# Shaping a minibinder against enoyl-CoA hydratase

Our target was a bacterial enoyl-CoA hydratase, from an enzyme family known for its role in fatty acid breakdown.

Target sequence: MGYTALRFEIHGGVATITLNRPSSANAVDLTLAQELYGAALSCESDSSIRTVIITAEGTMFCGGGNLKDFAARGDDLPRHLTEVTAFLHGAIEHFTSMSPPVIAAVQGMAAGAGMSLACACDIVLAARSARFTMAYTALGLSPDGGGTFTLPRLVGHGRALELMLTNRVLSAEEACRLGIVTQVTDDEALLPEAASLAQRFVSGPTAAYGATKRLMLASTHGTLESQLRLEQASIAALAAAPNGREGIQAFSERRAPRFG

The site combined a polar loop from R21 to A27, a hydrophobic patch around M60 and M109, and a helix bearing L67 and K68. Alongside lay strands carrying R131 and T133, with A138, N167 and V169 nearby.

We began with this 90-residue helical minibinder: SDEIFEELEEYFKDSDEETAAFFKFAIKALKEVDEKREKNGKKPLDFDQGLVLIALAMLLFADDDGEDFDDELYEKIMEVLERAFEAFDR

The predicted pose of the binder on its target:
Amino acid sequence: MGYTALRFEIHGGVATITLNRPSSANAVDLTLAQELYGAALSCESDSSIRTVIITAEGTMFCGGGNLKDFAARGDDLPRHLTEVTAFLHGAIEHFTSMSPPVIAAVQGMAAGAGMSLACACDIVLAARSARFTMAYTALGLSPDGGGTFTLPRLVGHGRALELMLTNRVLSAEEACRLGIVTQVTDDEALLPEAASLAQRFVSGPTAAYGATKRLMLASTHGTLESQLRLEQASIAALAAAPNGREGIQAFSERRAPRFG
Amino acid sequence: SDEIFEELEEYFKDSDEETAAFFKFAIKALKEVDEKREKNGKKPLDFDQGLVLIALAMLLFADDDGEDFDDELYEKIMEVLERAFEAFDR
Repeated sequence: MGYTALRFEIHGGVATITLNRPSSANAVDLTLAQELYGAALSCESDSSIRTVIITAEGTMFCGGGNLKDFAARGDDLPRHLTEVTAFLHGAIEHFTSMSPPVIAAVQGMAAGAGMSLACACDIVLAARSARFTMAYTALGLSPDGGGTFTLPRLVGHGRALELMLTNRVLSAEEACRLGIVTQVTDDEALLPEAASLAQRFVSGPTAAYGATKRLMLASTHGTLESQLRLEQASIAALAAAPNGREGIQAFSERRAPRFG
Repeated sequence: SDEIFEELEEYFKDSDEETAAFFKFAIKALKEVDEKREKNGKKPLDFDQGLVLIALAMLLFADDDGEDFDDELYEKIMEVLERAFEAFDR
């Protein structure tokens, strides 16, 4: 309830985070970064939340860092950016590891940290009019928000580097062909499609989704052998848990499972 | 061309009143820069380049408290757009 740069709403197991500074392109400043972090903690700690939608008001999803704010900082900018990124990157760490699936519904341009935020989400839906650009190096800066981690894992090392060095603008359709966007929708269908996908996750096995996400993160720095050990422990633990027992029982009884 | 600037205006039309006024102001500046560059034989602006340049102007000059749309602001926007547009000439 104390949010100013975003709206945070929970309905029927869906948490919707709506970036809500459209007059400044939903730019990431200290306030928005802190509020994203708070919203991420709420989504992670509230067991009634089964999935998360991140979207935005206005014609921009998120234009990246607040450049007017950066220009005003002078010699203090490095300290300021260290603080802003502490909150933004903390939020992203929680979104990537939390049990609820996180859906980005990108209605407009996602630039810089805005593109990095979208890439950090588990599933990206984009309106046909949405556009994507890394933008960082055009300002003499390097990517943040997990961009150098996520983008090459989505599009391959060479393509990711090309996008980061050229900053060329991607249409929603090209972003989809490259693997950044999971699905393109007509502009007016974006939020209905995001809501429809969220409903599938609301009735699904949230703990199994979370375990899957964390195994995927672990795979980036392990060996095949260490990963197989993690998978073994995870599937065995889930099989012993209520949802795993229910899933197997429901199948044997030829009925729909009821996950909690 | 004029078609691209009509498309840019359409893209931003659903902004609130003050933000829409800023976009019209910035698009006017961008059109002037594009015309100046066209007279010097430079490549014409495409829609995606225009979108990035208007977004840049917004990130640098838009204000949550509102804006005075005077000649000084217009000249600052013009200067930024001219310099940023040169990056597309490589």

Its third helix supplied most of the contacts, assisted by the first helix and an acidic loop. Every structure and binding outcome here came from computation, and nothing was measured. A script chose the replacements, making them each round in the working design, the best so far.

## 1. Y11W/D48L

We start with Y11W/D48L, which brought a large predicted loss. Binder Y11, in the first helix, had hydrogen-bonded to the backbone of target S129, while binder D48, in the third, had formed a salt bridge with target R131. The variant could not be placed reliably. Tryptophan lacks the hydroxyl and leucine the charge, so either change could have been responsible.

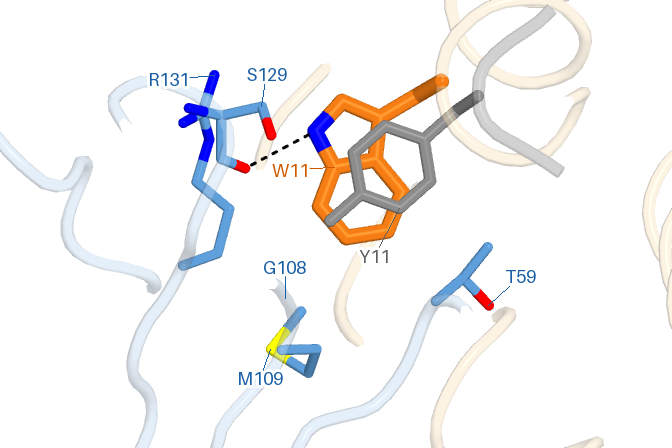
Y11W near target T59, M109 and S129, with the old side chain gray, the new one orange and target residues blue. Throughout, dashed lines are the polar contacts of just the one model drawn; the text counts only contacts that most of the models share.

## 2. T19I/F47P/L56K/F61M

With T19I/F47P/L56K/F61M, the modelled interaction got much weaker. These positions, 19 in the second helix and the rest in the third, had only grazed target S23, R131, L67 and K68, respectively. No dependable pose remained, and such light contacts hardly explained why. Proline or lysine may have disturbed the binder's own fold.

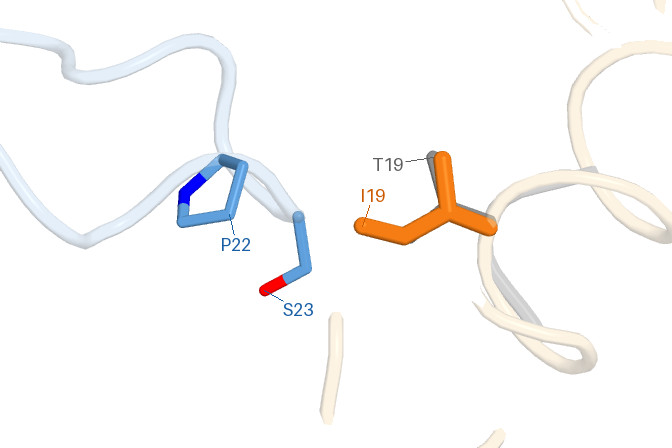
T19I near target P22 and S23, with the variant laid onto the earlier design's pose.

## 3. Y11L/L59H

Y11L/L59H was computed to be highly unfavorable. Binder L59, in the third helix, had nestled against target A25, G63 and L67 and shared a backbone hydrogen bond with target K68. The new placement was uncertain. A rigid, polar histidine may have fitted poorly there, but Y11's hydroxyl had disappeared too.

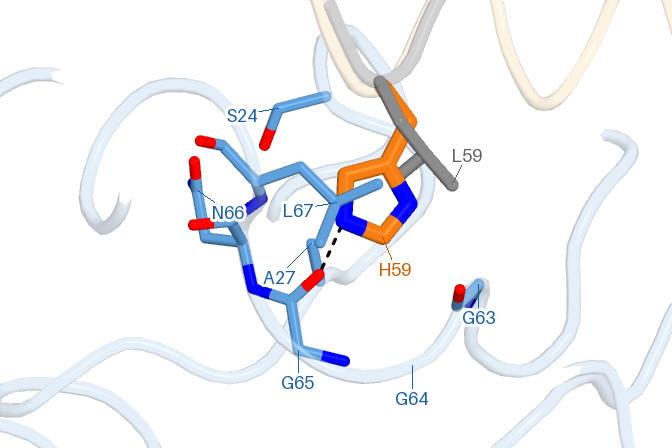
L59H among target A27, G63, G65 and L67.

## 4. L59T/A62G

L59T/A62G produced a predicted gain. Binder T59 kept the backbone bond to target K68 and the contact with G63, and rested against A27 in place of A25 and L67. In the following loop, binder G62 still brushed target S23 but no longer K68. Elsewhere, binder F12 reached target M60, and binder D63 met target S24.

Smaller side chains perhaps settled more easily against the target's backbone, though neither change was tested alone. This became the working design.

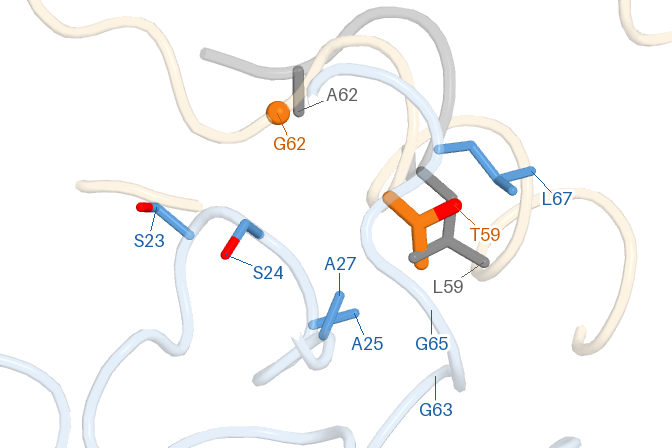
L59T/A62G beside target S23, A25, A27, G63 and L67.

## 5. F23W/F47L/L60F/G62L

The modelled interaction weakened sharply under F23W/F47L/L60F/G62L. Binder F23, in the second helix, had skimmed target T59 and M60, and binder L60, in the third, had leaned on target L67. Binder F47 and G62 had made only glancing contacts. No convincing arrangement emerged. Positions 23, 60 and 62 all grew, so crowding was one possible cause.

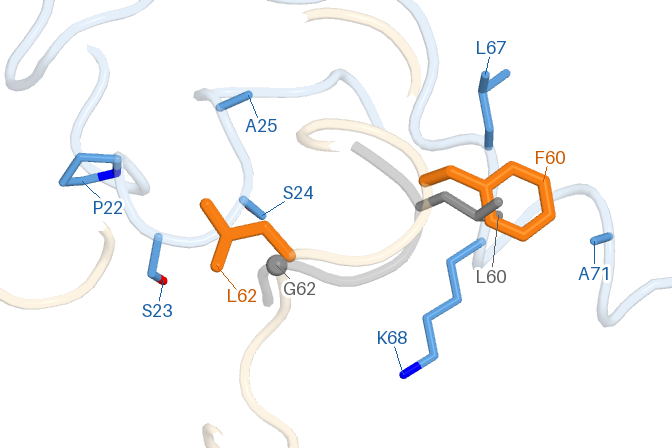
L60F/G62L near target S23, S24, L67 and K68.

## 6. E18A/M58W/E67L/F88H

Next came E18A/M58W/E67L/F88H, and a steep predicted loss. Binder E18 and E67 had lacked steady target contacts. However, binder M58, in the third helix, had lain along target S23, S24 and A25, and binder F88, in the fourth, against target A138 and N167. The pose became unreliable. Bulky tryptophan or the smaller, polar histidine could have spoiled that packing.

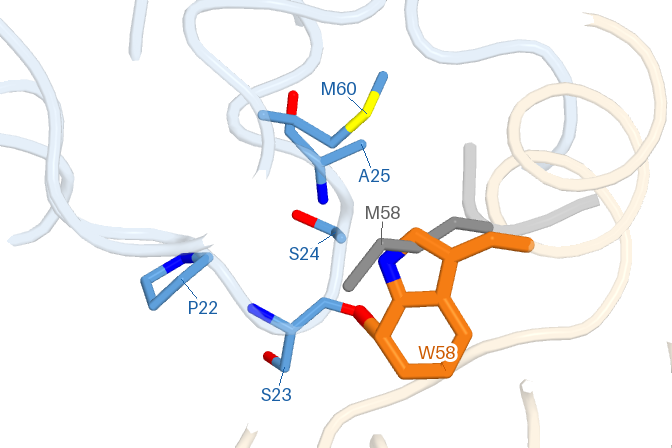
M58W beside target S23, S24, A25 and M60.

## 7. D16Y/M58F

D16Y/M58F was computed to be very unfavorable. Binder loop position 16, previously without a steady partner, now touched target P22 and G58 and hydrogen-bonded to E57. Binder F58 retained target S23 and A25 but traded S24 for M60, which binder F12 lost.

So new contacts did not guarantee a better prediction, and they left this result unexplained. With round 6, it suggested that flexible methionine suited position 58 better than a ring.

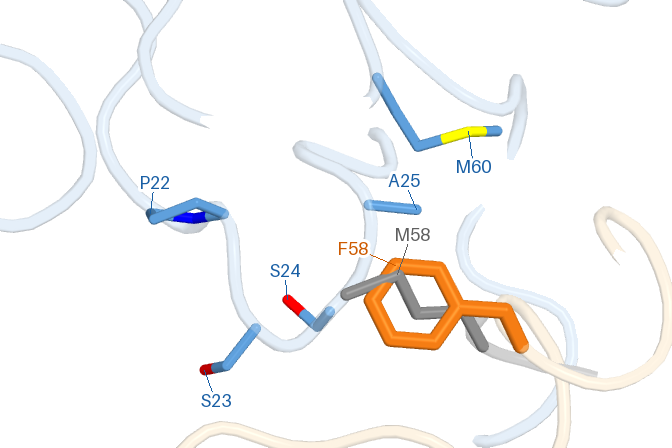
M58F near target S23, S24, A25 and M60.

## 8. L51F/V52S

For L51F/V52S, the modelled interaction was far weaker. In the third helix, binder L51 had lightly touched target M60, M109 and R131, while binder V52 had sat against target V169. The variant found no trustworthy pose. Phenylalanine may have been too large, or serine too polar, for this largely hydrophobic surface.

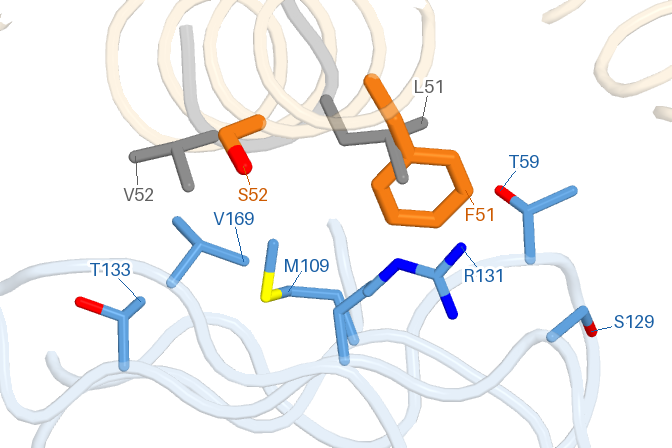
L51F/V52S facing target M109, R131, T133 and V169.

## 9. D48W/L60I

A large predicted loss followed D48W/L60I. Binder D48 had paired with target R131, and binder L60 with target L67; afterward, the placement was unresolved. Isoleucine changed shape while staying hydrophobic, whereas tryptophan removed a charge and added bulk. As in round 1, the salt bridge was a likely casualty.

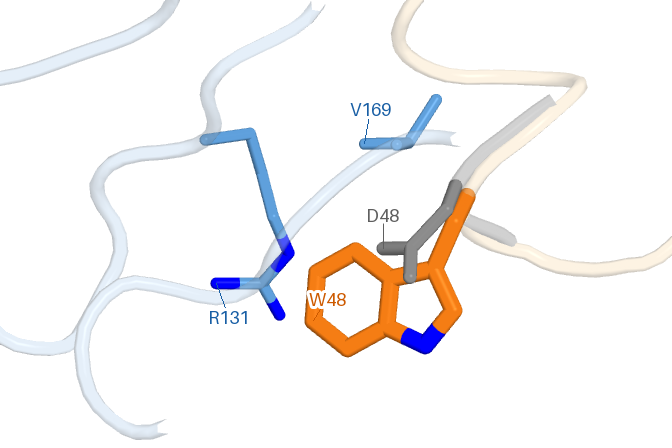
D48W near target R131 and V169, with the variant laid onto the earlier design's pose.

## 10. E18T/D63P

E18T/D63P made the modelled interaction weaker. Binder position 18, in the second helix, still had no steady target contact. In the loop, binder D63 had rested on target S24, whereas proline merely grazed S23. Binder G62 gained a backbone bond to target K68, but binder F12 lost target M60. Aspartate plausibly suited the serine-bearing loop better.

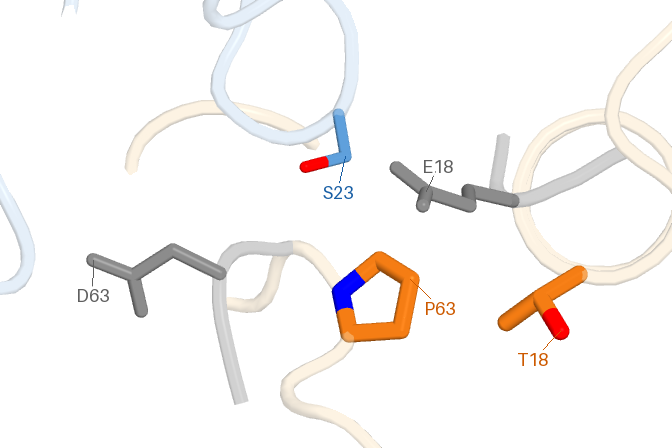
D63P/E18T with target S23, the old binder laid onto the new pose.

## 11. L60D/D63S

The pair L60D/D63S was computed to be unfavorable. Binder D60 still contacted target L67, but now set a charge against a hydrophobic side chain. Binder S63 gave up target S24 for faint contacts with S23 and K68. Either could have outweighed a new hydrogen bond from binder D64 to target S23.

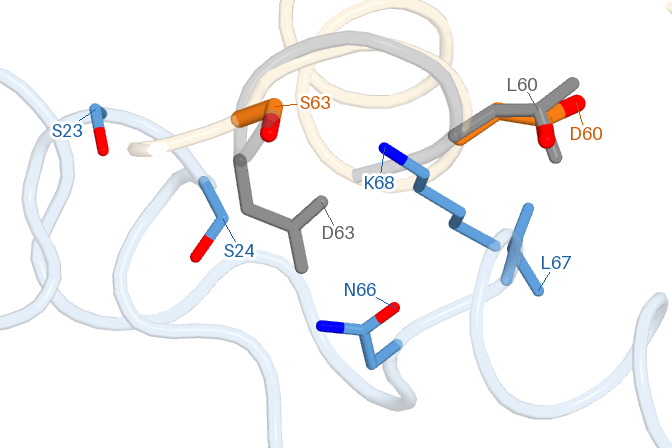
L60D/D63S near target S23, S24, L67 and K68.

## 12. F23Y/V52A

With F23Y/V52A, the modelled interaction got stronger. Where phenylalanine had only skimmed the surface, binder Y23 hydrogen-bonded to target T59 and packed against M60. Binder A52 loosened its hold on target V169 and just reached M109. The added hydroxyl offered the most visible explanation, although alanine may have contributed. Both replacements entered the working design.

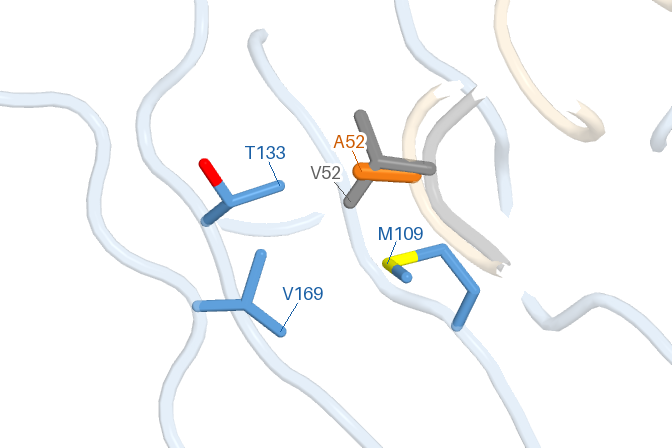
V52A near target M109, T133 and V169.

## 13. D48P/F88L

D48P/F88L led to a major predicted loss. Binder D48 had held its salt bridge to target R131, and binder F88 had covered target A135, A138 and N167. The variant had no credible pose. Proline removed the charge and could have strained the helix, while leucine offered less surface than the ring.

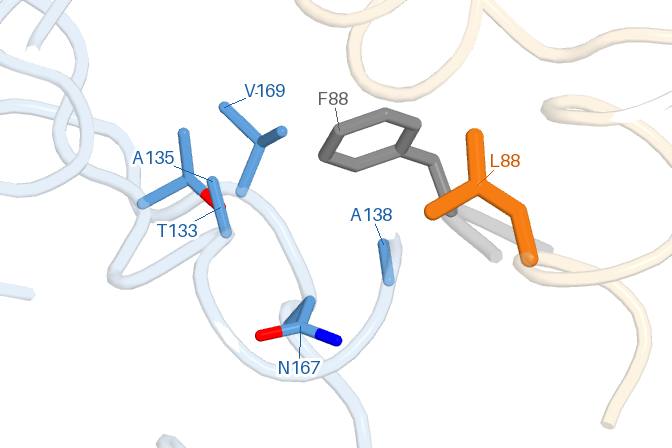
F88L beside target T133, A135, A138, N167 and V169.

## 14. F12V/A84L

F12V/A84L was computed to be favorable. In the first helix, binder F12 had packed against target T59 and M60, whereas valine only brushed T59. In the fourth, binder L84 reached lightly to target A138 and L139, where alanine had made no steady contact.

Binder Y11 lost its hydrogen bond to target S129 but settled against target T59, to which binder S15 now hydrogen-bonded. Binder L51 closed onto target M60. Removing the ring may have let these neighbors approach. Both changes were carried forward.

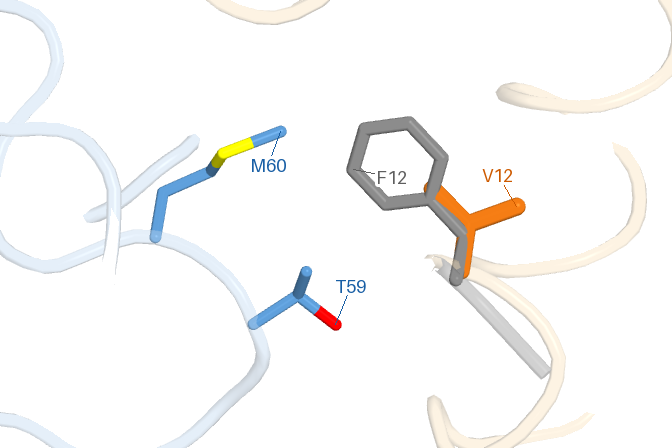
F12V beside target T59 and M60.

## 15. A26I/A55T/V80F/F88Y

A26I/A55T/V80F/F88Y gave a predicted gain. Binder position 26, in the second helix, remained without steady target contact, and binder T55, in the third, kept alanine's contacts with target M60 and M109. In the fourth helix, binder F80 reached target L67, which valine had not. Binder Y88 hydrogen-bonded to target T133 while still covering A138, N167 and V169.

The new ring and hydroxyl both seemed well matched to their partners, but their effects could not be separated. All four replacements were kept.

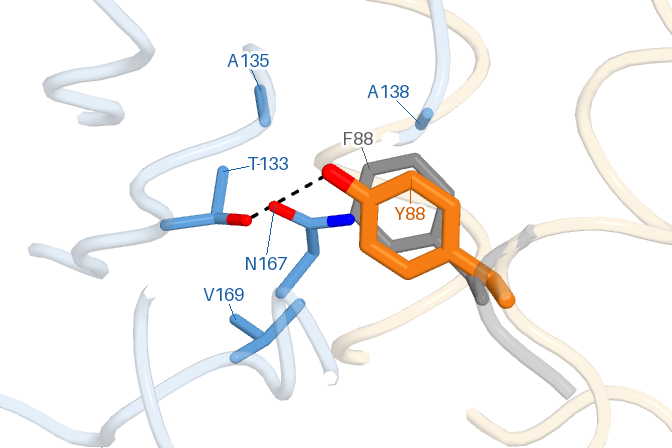
F88Y among target T133, A138, N167 and V169.

That variant was the best overall, with a confidently modelled interface and much stronger predicted binding than the start. It carried F12V/F23Y/A26I/V52A/A55T/L59T/A62G/V80F/A84L/F88Y.

Final sequence: SDEIFEELEEYVKDSDEETAAFYKFIIKALKEVDEKREKNGKKPLDFDQGLALITLAMTLFGDDDGEDFDDELYEKIMEFLERLFEAYDR

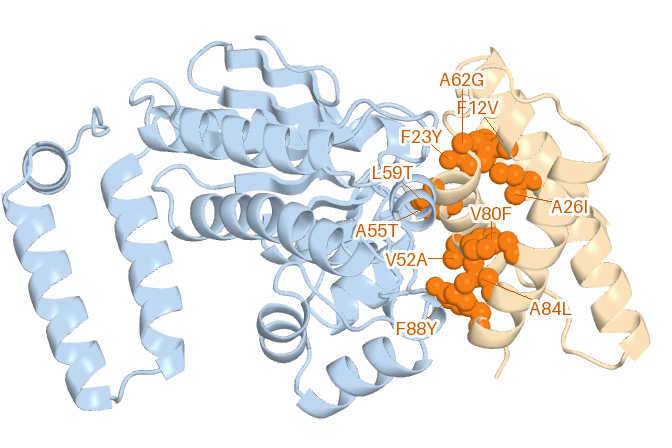
The whole final complex, with the target pale blue, the binder pale orange and side chains that differ from the start as orange spheres.

So what did this target want? Every round changed several residues, so these preferences remained inferences. The predictions favored an acidic binder D48 opposite target R131, and binder Y11, which in the final model again hydrogen-bonded to target S129. Around target M60, they favored close packing from binder Y23, L51, I54 and T55, with the smaller V12 nearby.

Along the target's serine-bearing loop, they favored flexible binder M58 and polar D63. Compact binder T59 and G62 allowed backbone bonds to target K68, which also formed a salt bridge with binder D64. Target L67 took hydrophobic partners, binder L60 and F80, while binder Y88 supplied both a ring for packing and a hydroxyl for target T133.

The predictions disfavored variants that replaced binder Y11, D48 or D63, put rings at 51, 58 or 59, enlarged 62, placed a charge at 60, shrank the ring at 88, or introduced proline into the third helix.